Engineer: The target is a TfoX N-terminal domain-containing protein from Micrococcales.

Target sequence: MTEPDPAELFEDVVEALTAQGARSGRMMGRPMLSIGGRMLACLDDGVLGVRLGAGSAEHTAALALPDSALFSPGRSRRQFRDWVALAPTAGEHWVPYAEAALRRLTA

Starting minibinder: GEESEEEEEEKQSLRVYIMFLYFTAKDKLKKYKEFKDVLMSSSLEELRKIKRELEKELEKEGLIEYDQ

The two are predicted to dock like this:
């Protein structure tokens, strides 16, 4: 198997993060996670957008991963500077970075 | 019709994008259901206007930029 299923990867993220108090839901049909009413991650078009915050060490590190980019949801040409899009080929990193987004939003 | 299907696809893409703009600007999912109802009842022209208004706000804050 050359690439994991994004939906299955996201289920692992949901399990890990809801155990830490995040809420699972949908935003315009897109699976997403939130904490305290703030979006922290969203599965959009097969990639995981994570709200890491421009200027954080985690944001820089996530952008260095293969196939990562600033998140451009809804097939937009607009990149959201605080958000990084993680590819399924980096699936082992999805939980750790979603956890980083959770920590940032609960600090 | 086919034009109707293409228009609905454009509306849905706009709605997803607008929701990200909105909740980036507002930082909270408060009133999500109310805002979703507005977007679902908006014409394509109305969606484009909402999009431009939110983009202006986020650009001033330095929160979005063009894809390279």
């Amino acid at each position: 198997m050359t690439e994991p299923d994004p939906a299955e990867l996201f289920e692992d993220v949901v399990e890990a993060l809801t155990a830490q108090g995040a809420r699972s839901g949908r935003m315009m049909g897109r699976p997403m996670l939130s904490i305290g009413g703030r979006m922290l991650a969203c599965l959009d078009d097969g990639v995981l957008g994570v709200r890491l915050g421009a200027g954080s060490a985690e944001h820089t590190a996530a952008l260095a991963l293969p196939d990562s980019a600033l998140f451009s949801p809804g097939r937009s040409r607009r990149q959201f500077r605080d958000w990084v899009a993680l590819a399924p080929t980096a699936g082992e990193h999805w939980v750790p970075y979603a956890e980083a987004a959770l920590r940032r939003l609960t600090a | 019709g086919e034009e109707s299907e293409e228009e609905e696809e454009e509306k849905q893409s706009l709605r997803v994008y607008i929701m990200f703009l909105y909740f980036t600007a507002k930082d909270k999912l408060k009133k999500y259901k109310e805002f979703k109802d507005v977007l679902m009842s908006s014409s394509l022209e109305e969606l484009r206007k909402i999009k431009r208004e939110l983009e202006k706000e986020l650009e001033k804050e330095g929160l979005i930029e063009y894809d390279q």

All structures and binding outcomes here are predictions, with no experimental measurements behind them.

The first trial makes R15I/F23I in the binder's first helix. What happens?

Analyst: Predicted binding is weaker, so the starting design remains the template. I15 still lies against target M28, and I23 against target M39, but binder K28 loses its contacts with target G36 and R38. Short, branched isoleucines may fit these methionines less well, though the two mutations can't be separated.

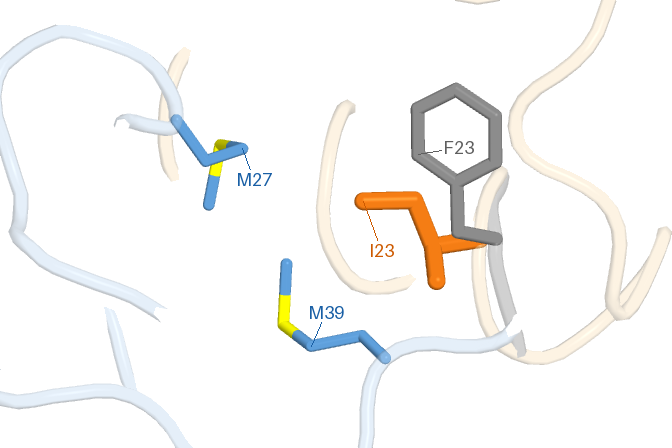
Binder F23I beside target M27 and M39, with the old side chain in gray, the new one in orange and target residues in blue. These views use one predicted model apiece and draw its polar contacts as dashes; the text counts only contacts that most of the models share.

Engineer: What about E9K/L29V/E55D?

Analyst: That variant is far less likely to bind, by the model, and has no reliable placement on the target. In the template, binder L29 rests on target M32 and G37, E55 forms a salt bridge with target R78, and E9 makes no lasting contact. Shortening L29 and E55 could compromise their interactions, but that is an inference.

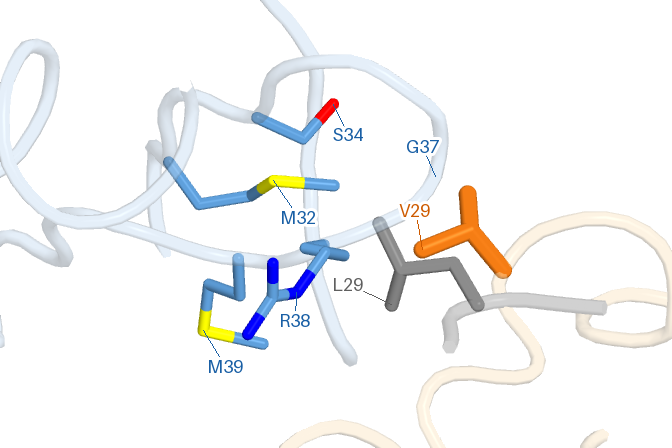
Binder L29V with target M32, S34, G37, R38 and M39.

Engineer: How does S13H, in the first helix, fare?

Analyst: It outperforms the template in silico and replaces it. Serine only grazes target G74 and R75, whereas histidine settles against both and hydrogen-bonds to R75. Binder E9 also gains a salt bridge to that arginine. The longer reach to this target loop seems to outweigh some lost contacts at binder K28 and L29.

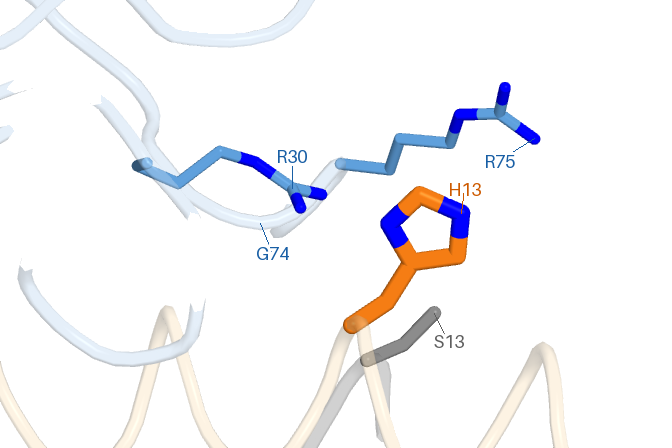
Binder S13H near target R30, G74 and R75.

Engineer: With H13 in place, what does K28A/M40I/E55Y do?

Analyst: Predicted binding is much weaker, and the bound arrangement is uncertain. The template's K28, M40 and E55 touch target R38, M28 and R78, respectively. Tyrosine removes a negative charge beside R78 and alanine gives up reach toward R38, but any of the three mutations could be responsible.

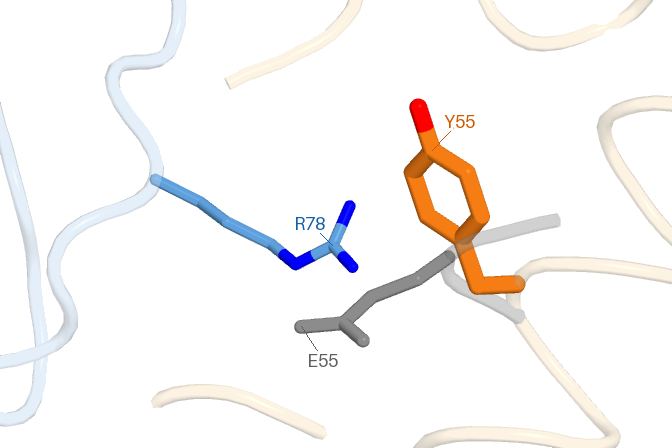
Binder E55Y beside target R78.

Engineer: And T24W/L29F, in the first helix and the loop after it?

Analyst: The pair is computed to be strongly unfavorable, yielding no dependable complex. Binder T24 ordinarily sits against target F80, while L29 shares a backbone hydrogen bond with target G37. Two large aromatic side chains may crowd a region where the chains already approach closely.

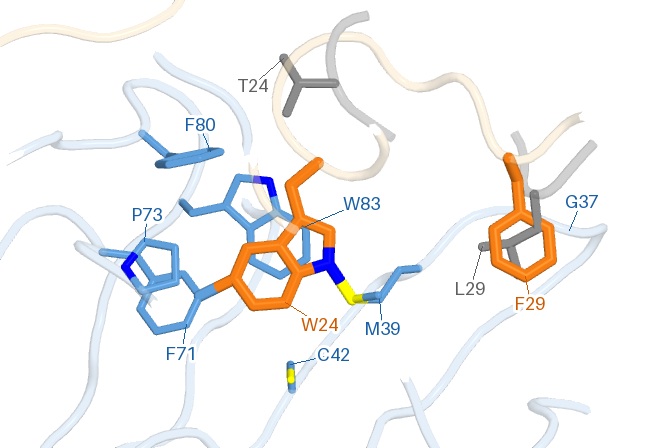
Binder T24W/L29F among target G37, M39, C42, F71, P73, F80 and W83.

Engineer: What comes of Y17Q/F20K/L63V?

Analyst: It underperforms badly in silico, with no trustworthy bound structure. In the template, binder F20 occupies a hydrophobic pocket of target M27, M39, C42, F71, P73, F80 and W83. Burying a charged lysine there is a plausible cause. However, the trial also removes the Y17 ring from target S76, R78 and F80, and alters L63, whose backbone bonds to target R81.

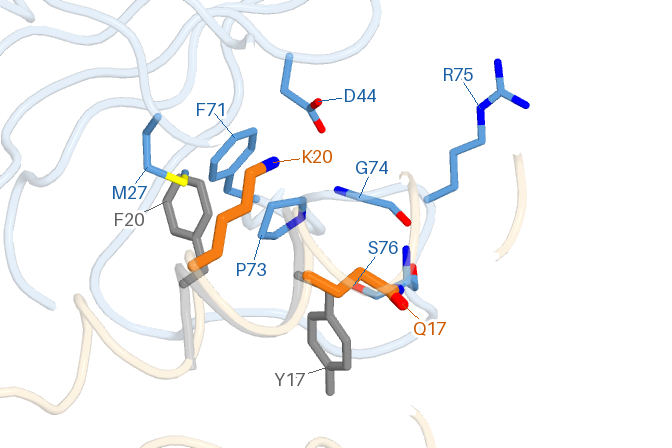
Binder F20K and Y17Q, laid onto the earlier design's pose, with target M27, D44, F71, P73, G74, R75 and S76.

Engineer: What does Q12I/F20M do in the first helix?

Analyst: It is predicted to stabilize the complex and becomes the template. M20 keeps phenylalanine's pocket contacts except target C42, and its flexible, nonpolar chain may adapt well to that space. I12 gives up glutamine's hydrogen bond to the target M28 backbone and only brushes target R30. Binder L29 also regains target M32. Neither mutation can take the credit alone.

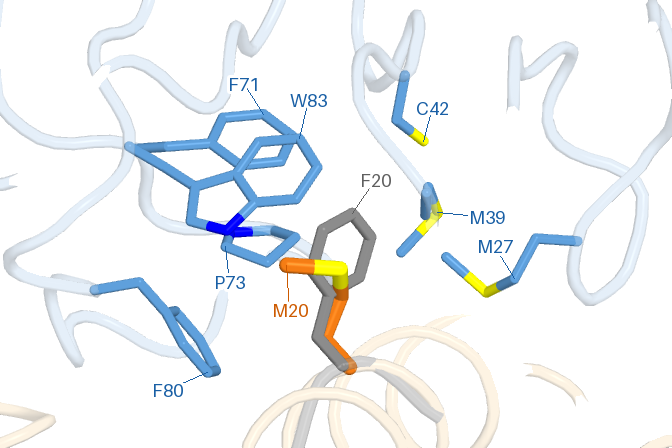
Binder F20M among target M27, M39, C42, F71, P73, F80 and W83.

Engineer: How about E55S/I64V, in the third helix and the strand?

Analyst: Predicted binding is far weaker. S55 touches target R78 but cannot form glutamate's salt bridge, and V64 keeps target F80 while losing R78. Packing also disappears between binder L29 and target M32, and between binder D67 and target R77. Removing both charge and bulk around R78 probably contributes.

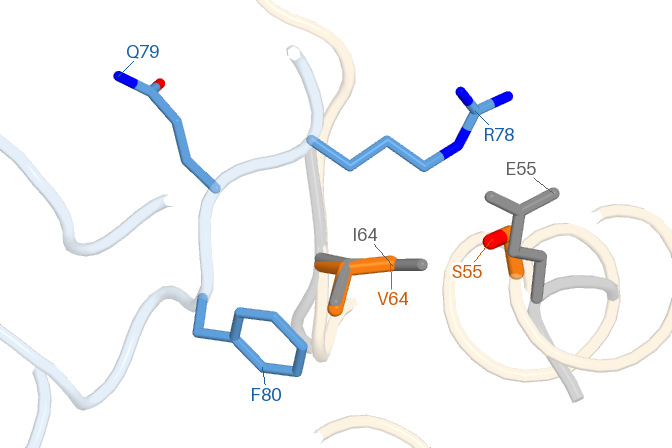
Binder E55S/I64V with target R78, Q79 and F80.

Engineer: And L58G, in the third helix?

Analyst: It is computed to be unfavorable. Leucine only skims target F80, and glycine makes no persistent contact, so little changes at the interface. The cost may lie within the binder, since glycine favors helices poorly and offers no side chain to support the fold.

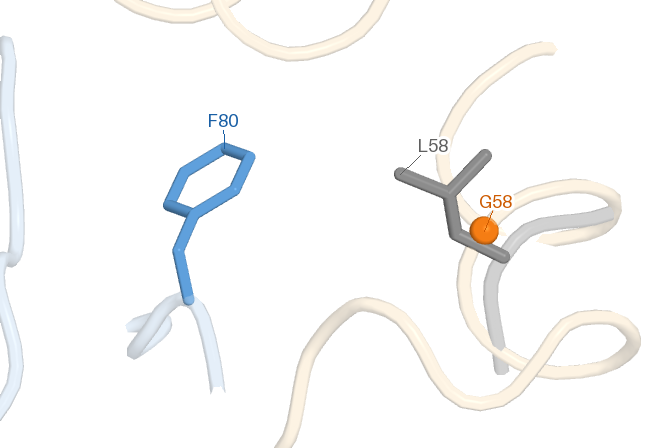
Binder L58G near target F80.

Engineer: What happens with L63I, just before the strand?

Analyst: The variant is less likely to bind, by the model. The backbone hydrogen bond to target R81 persists, and binder M40 even gains contact with target M28, so the contacts don't explain the result. Branching close to the backbone might suit this loop less well.

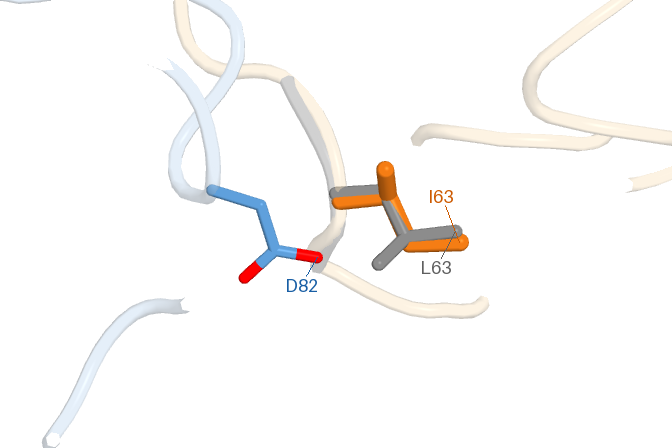
Binder L63I beside target D82.

Engineer: What is the effect of V16A/Y32E, in the first and second helices?

Analyst: It is predicted to destabilize the complex severely. A16 keeps target R30 but no longer reaches G74. Binder Y32 lies on target M27 and hydrogen-bonds to the M28 backbone, and glutamate does neither, perhaps because a charge suits those methionines poorly. The polar links from binder E9 and H13 to target R75 vanish too.

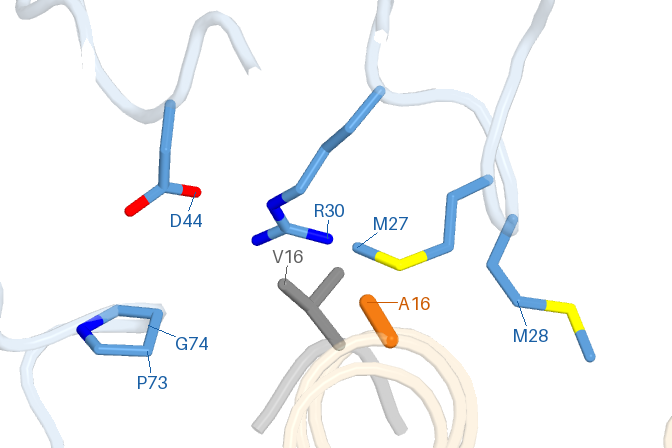
Binder V16A with target M27, M28, R30, D44, P73 and G74.

Engineer: How does E65R/Y66D/Q68N, at the binder's C-terminus, turn out?

Analyst: Predicted binding is stronger, and this becomes the template. R65 loses glutamate's salt bridge to target R81 but keeps the backbone pairing with target Q79, adds another hydrogen bond to it and reaches target L70. D66 trades tyrosine's packing on target R78 for a salt bridge, which plausibly suits this arginine-rich stretch. Binder position 68 has no stable contact either way. The individual contributions are unresolved.

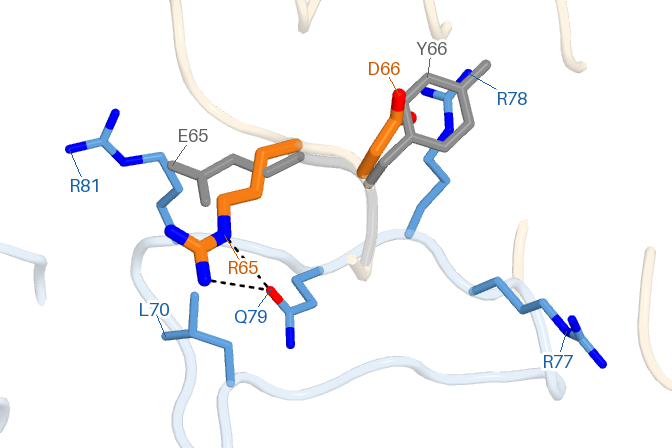
Binder E65R/Y66D alongside target L70, R77, R78, Q79 and R81.

Engineer: From there, what does K28M/Y32I/R65V do?

Analyst: Predicted binding is about the same, so the template stays. M28 on the binder loses lysine's hydrogen bond to target G36, and I32 loses tyrosine's hold on target M27 and M28. V65 leaves target L70 but keeps the backbone pairing with Q79 and rests against it, while binder I64 gains target R78. The contacts don't clearly explain the tie, but Y32 appears replaceable in this combination.

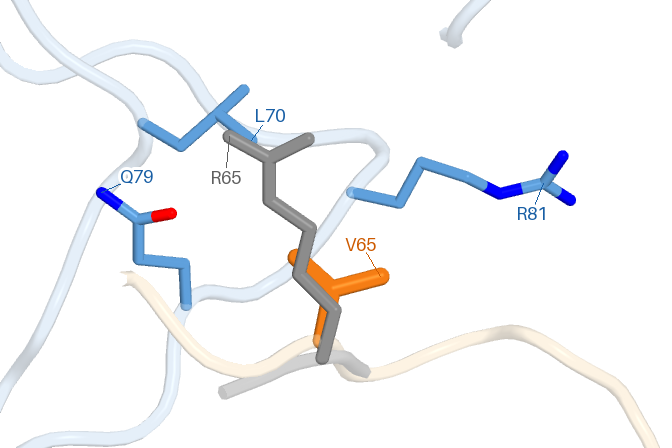
Binder R65V with target L70, Q79 and R81.

Engineer: What about K36R/L63I/D67N?

Analyst: It underperforms in silico. Each position keeps its target partners: R36 meets M28, I63 bonds to R81, and N67 holds R77 and Q79. Binder R65, however, loses target L70. L63I alone is unfavorable in the earlier prediction and may be so here, and removing a negative charge near target R77 could add to the cost.

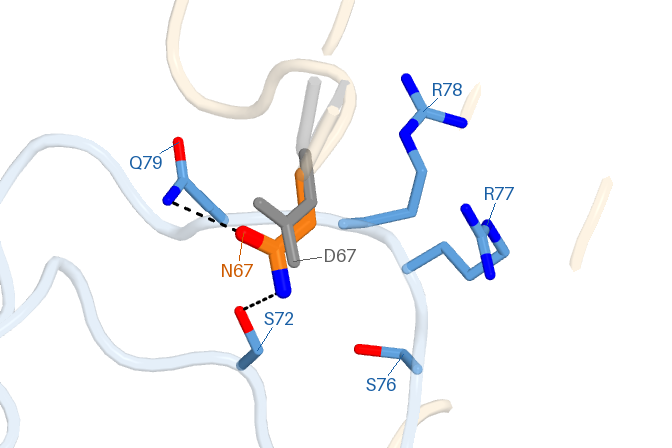
Binder D67N near target S72, S76, R77, R78 and Q79.

Engineer: And L29V/I64V?

Analyst: By the model, this design is less likely to bind. V29 retains the backbone hydrogen bond to target G37 but no longer nestles against it. V64 touches target R78 as well as F80, while binder R65 loses target L70. Both mutations trim a nonpolar side chain, which may loosen the fit.

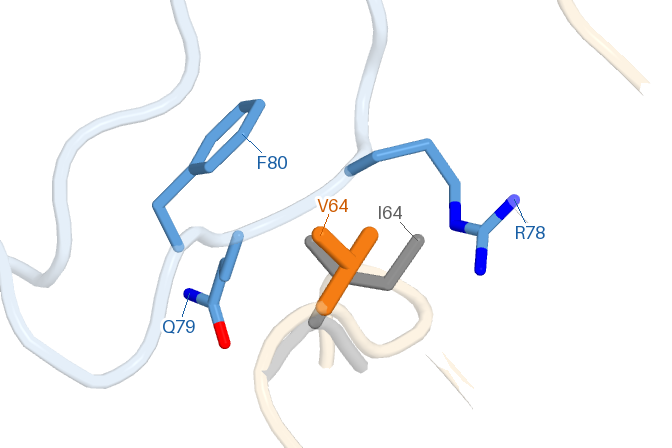
Binder I64V beside target R78, Q79 and F80.

Engineer: What does I64V do by itself?

Analyst: It is predicted to destabilize the complex. Here valine leaves target F80 for Q79 and R81, forming a backbone hydrogen bond with Q79, and binder R65 again loses target L70. Valine's contacts differ among the variants carrying it, so losing F80 can't be the general explanation. Isoleucine's extra carbon may help seat the strand.

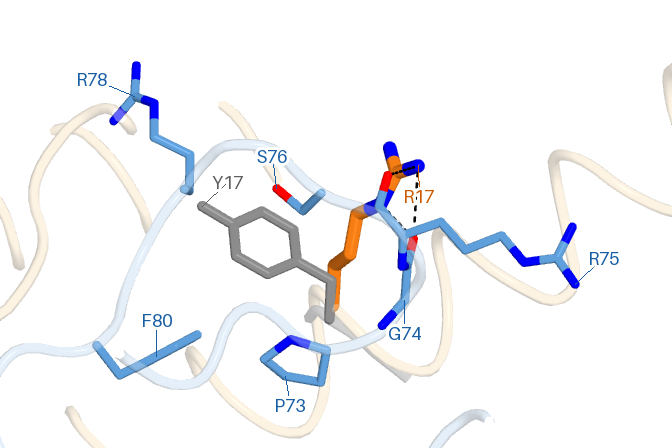
Binder Y17R with target P73, G74, R75, S76, R78 and F80.

Engineer: The I64V trial on its own actually follows Y17R/K28R, made on the same template. How does that pair fare?

Analyst: Y17R/K28R is computed to be highly unfavorable. R17 hydrogen-bonds to the backbone of target G74 and R75 but abandons tyrosine's contacts with R78 and F80. R28 loses target G36 and R38, and binder D67 loses its hydrogen bond to target Q79. Arginine may substitute poorly for a ring on this already positive surface. Neither this pair nor the subsequent I64V is carried forward.

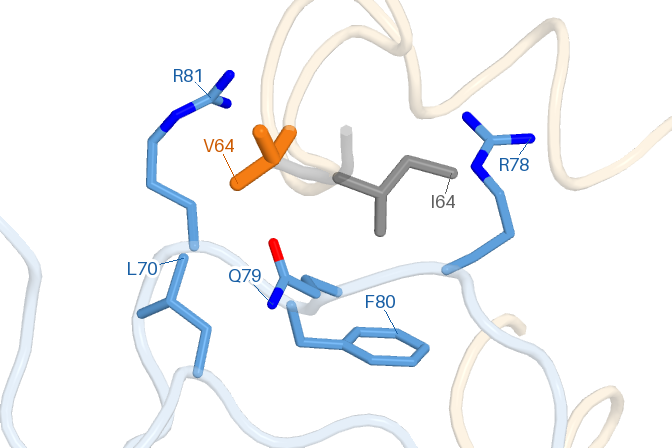
Binder I64V with target L70, R78, Q79, F80 and R81.

Engineer: Which design is best overall?

Analyst: The one carrying Q12I/S13H/F20M/E65R/Y66D/Q68N, whose predicted binding is far stronger than the starting design's.

Its sequence: GEESEEEEEEKIHLRVYIMMLYFTAKDKLKKYKEFKDVLMSSSLEELRKIKRELEKELEKEGLIRDDN

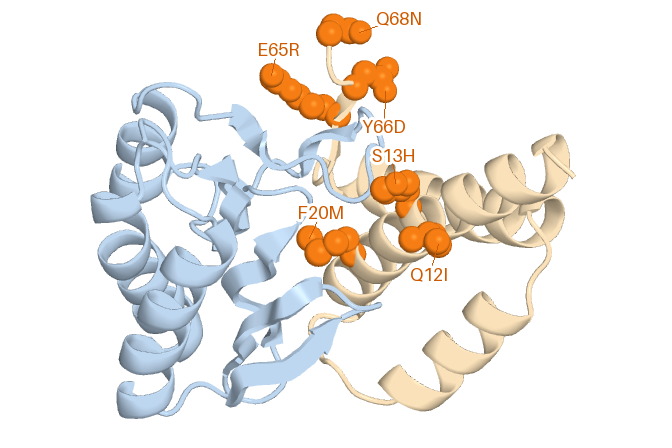
The final complex, with the target in pale blue, the binder in pale orange and side chains that differ from the start as orange spheres.

Engineer: What does this target want from a binder?

Analyst: The predictions favor a nonpolar helix face with acidic residues around it. Binder position 20 needs a hydrophobic side chain, methionine in the best design, for the pocket around target M27, M39, F71, F80 and W83. Binder Y17, L21 and T24 cover target F80, M19 and F23 meet the target's methionines, and H13 and V16 reach the target loop at G74.

They also favor backbone pairing between binder positions 63 to 67 and target R77, Q79 and R81, with leucine at 63 and isoleucine at 64. Binder E55, E59 and D66 surround target R78, E9 pairs with target R75, and D27 with target R38 and R51.

The single mutations to avoid are L58G, L63I and I64V. Combined mutations also argue, less directly, against a charge at binder position 20, bulky rings at 24 and 29, and replacing Y17 or E55.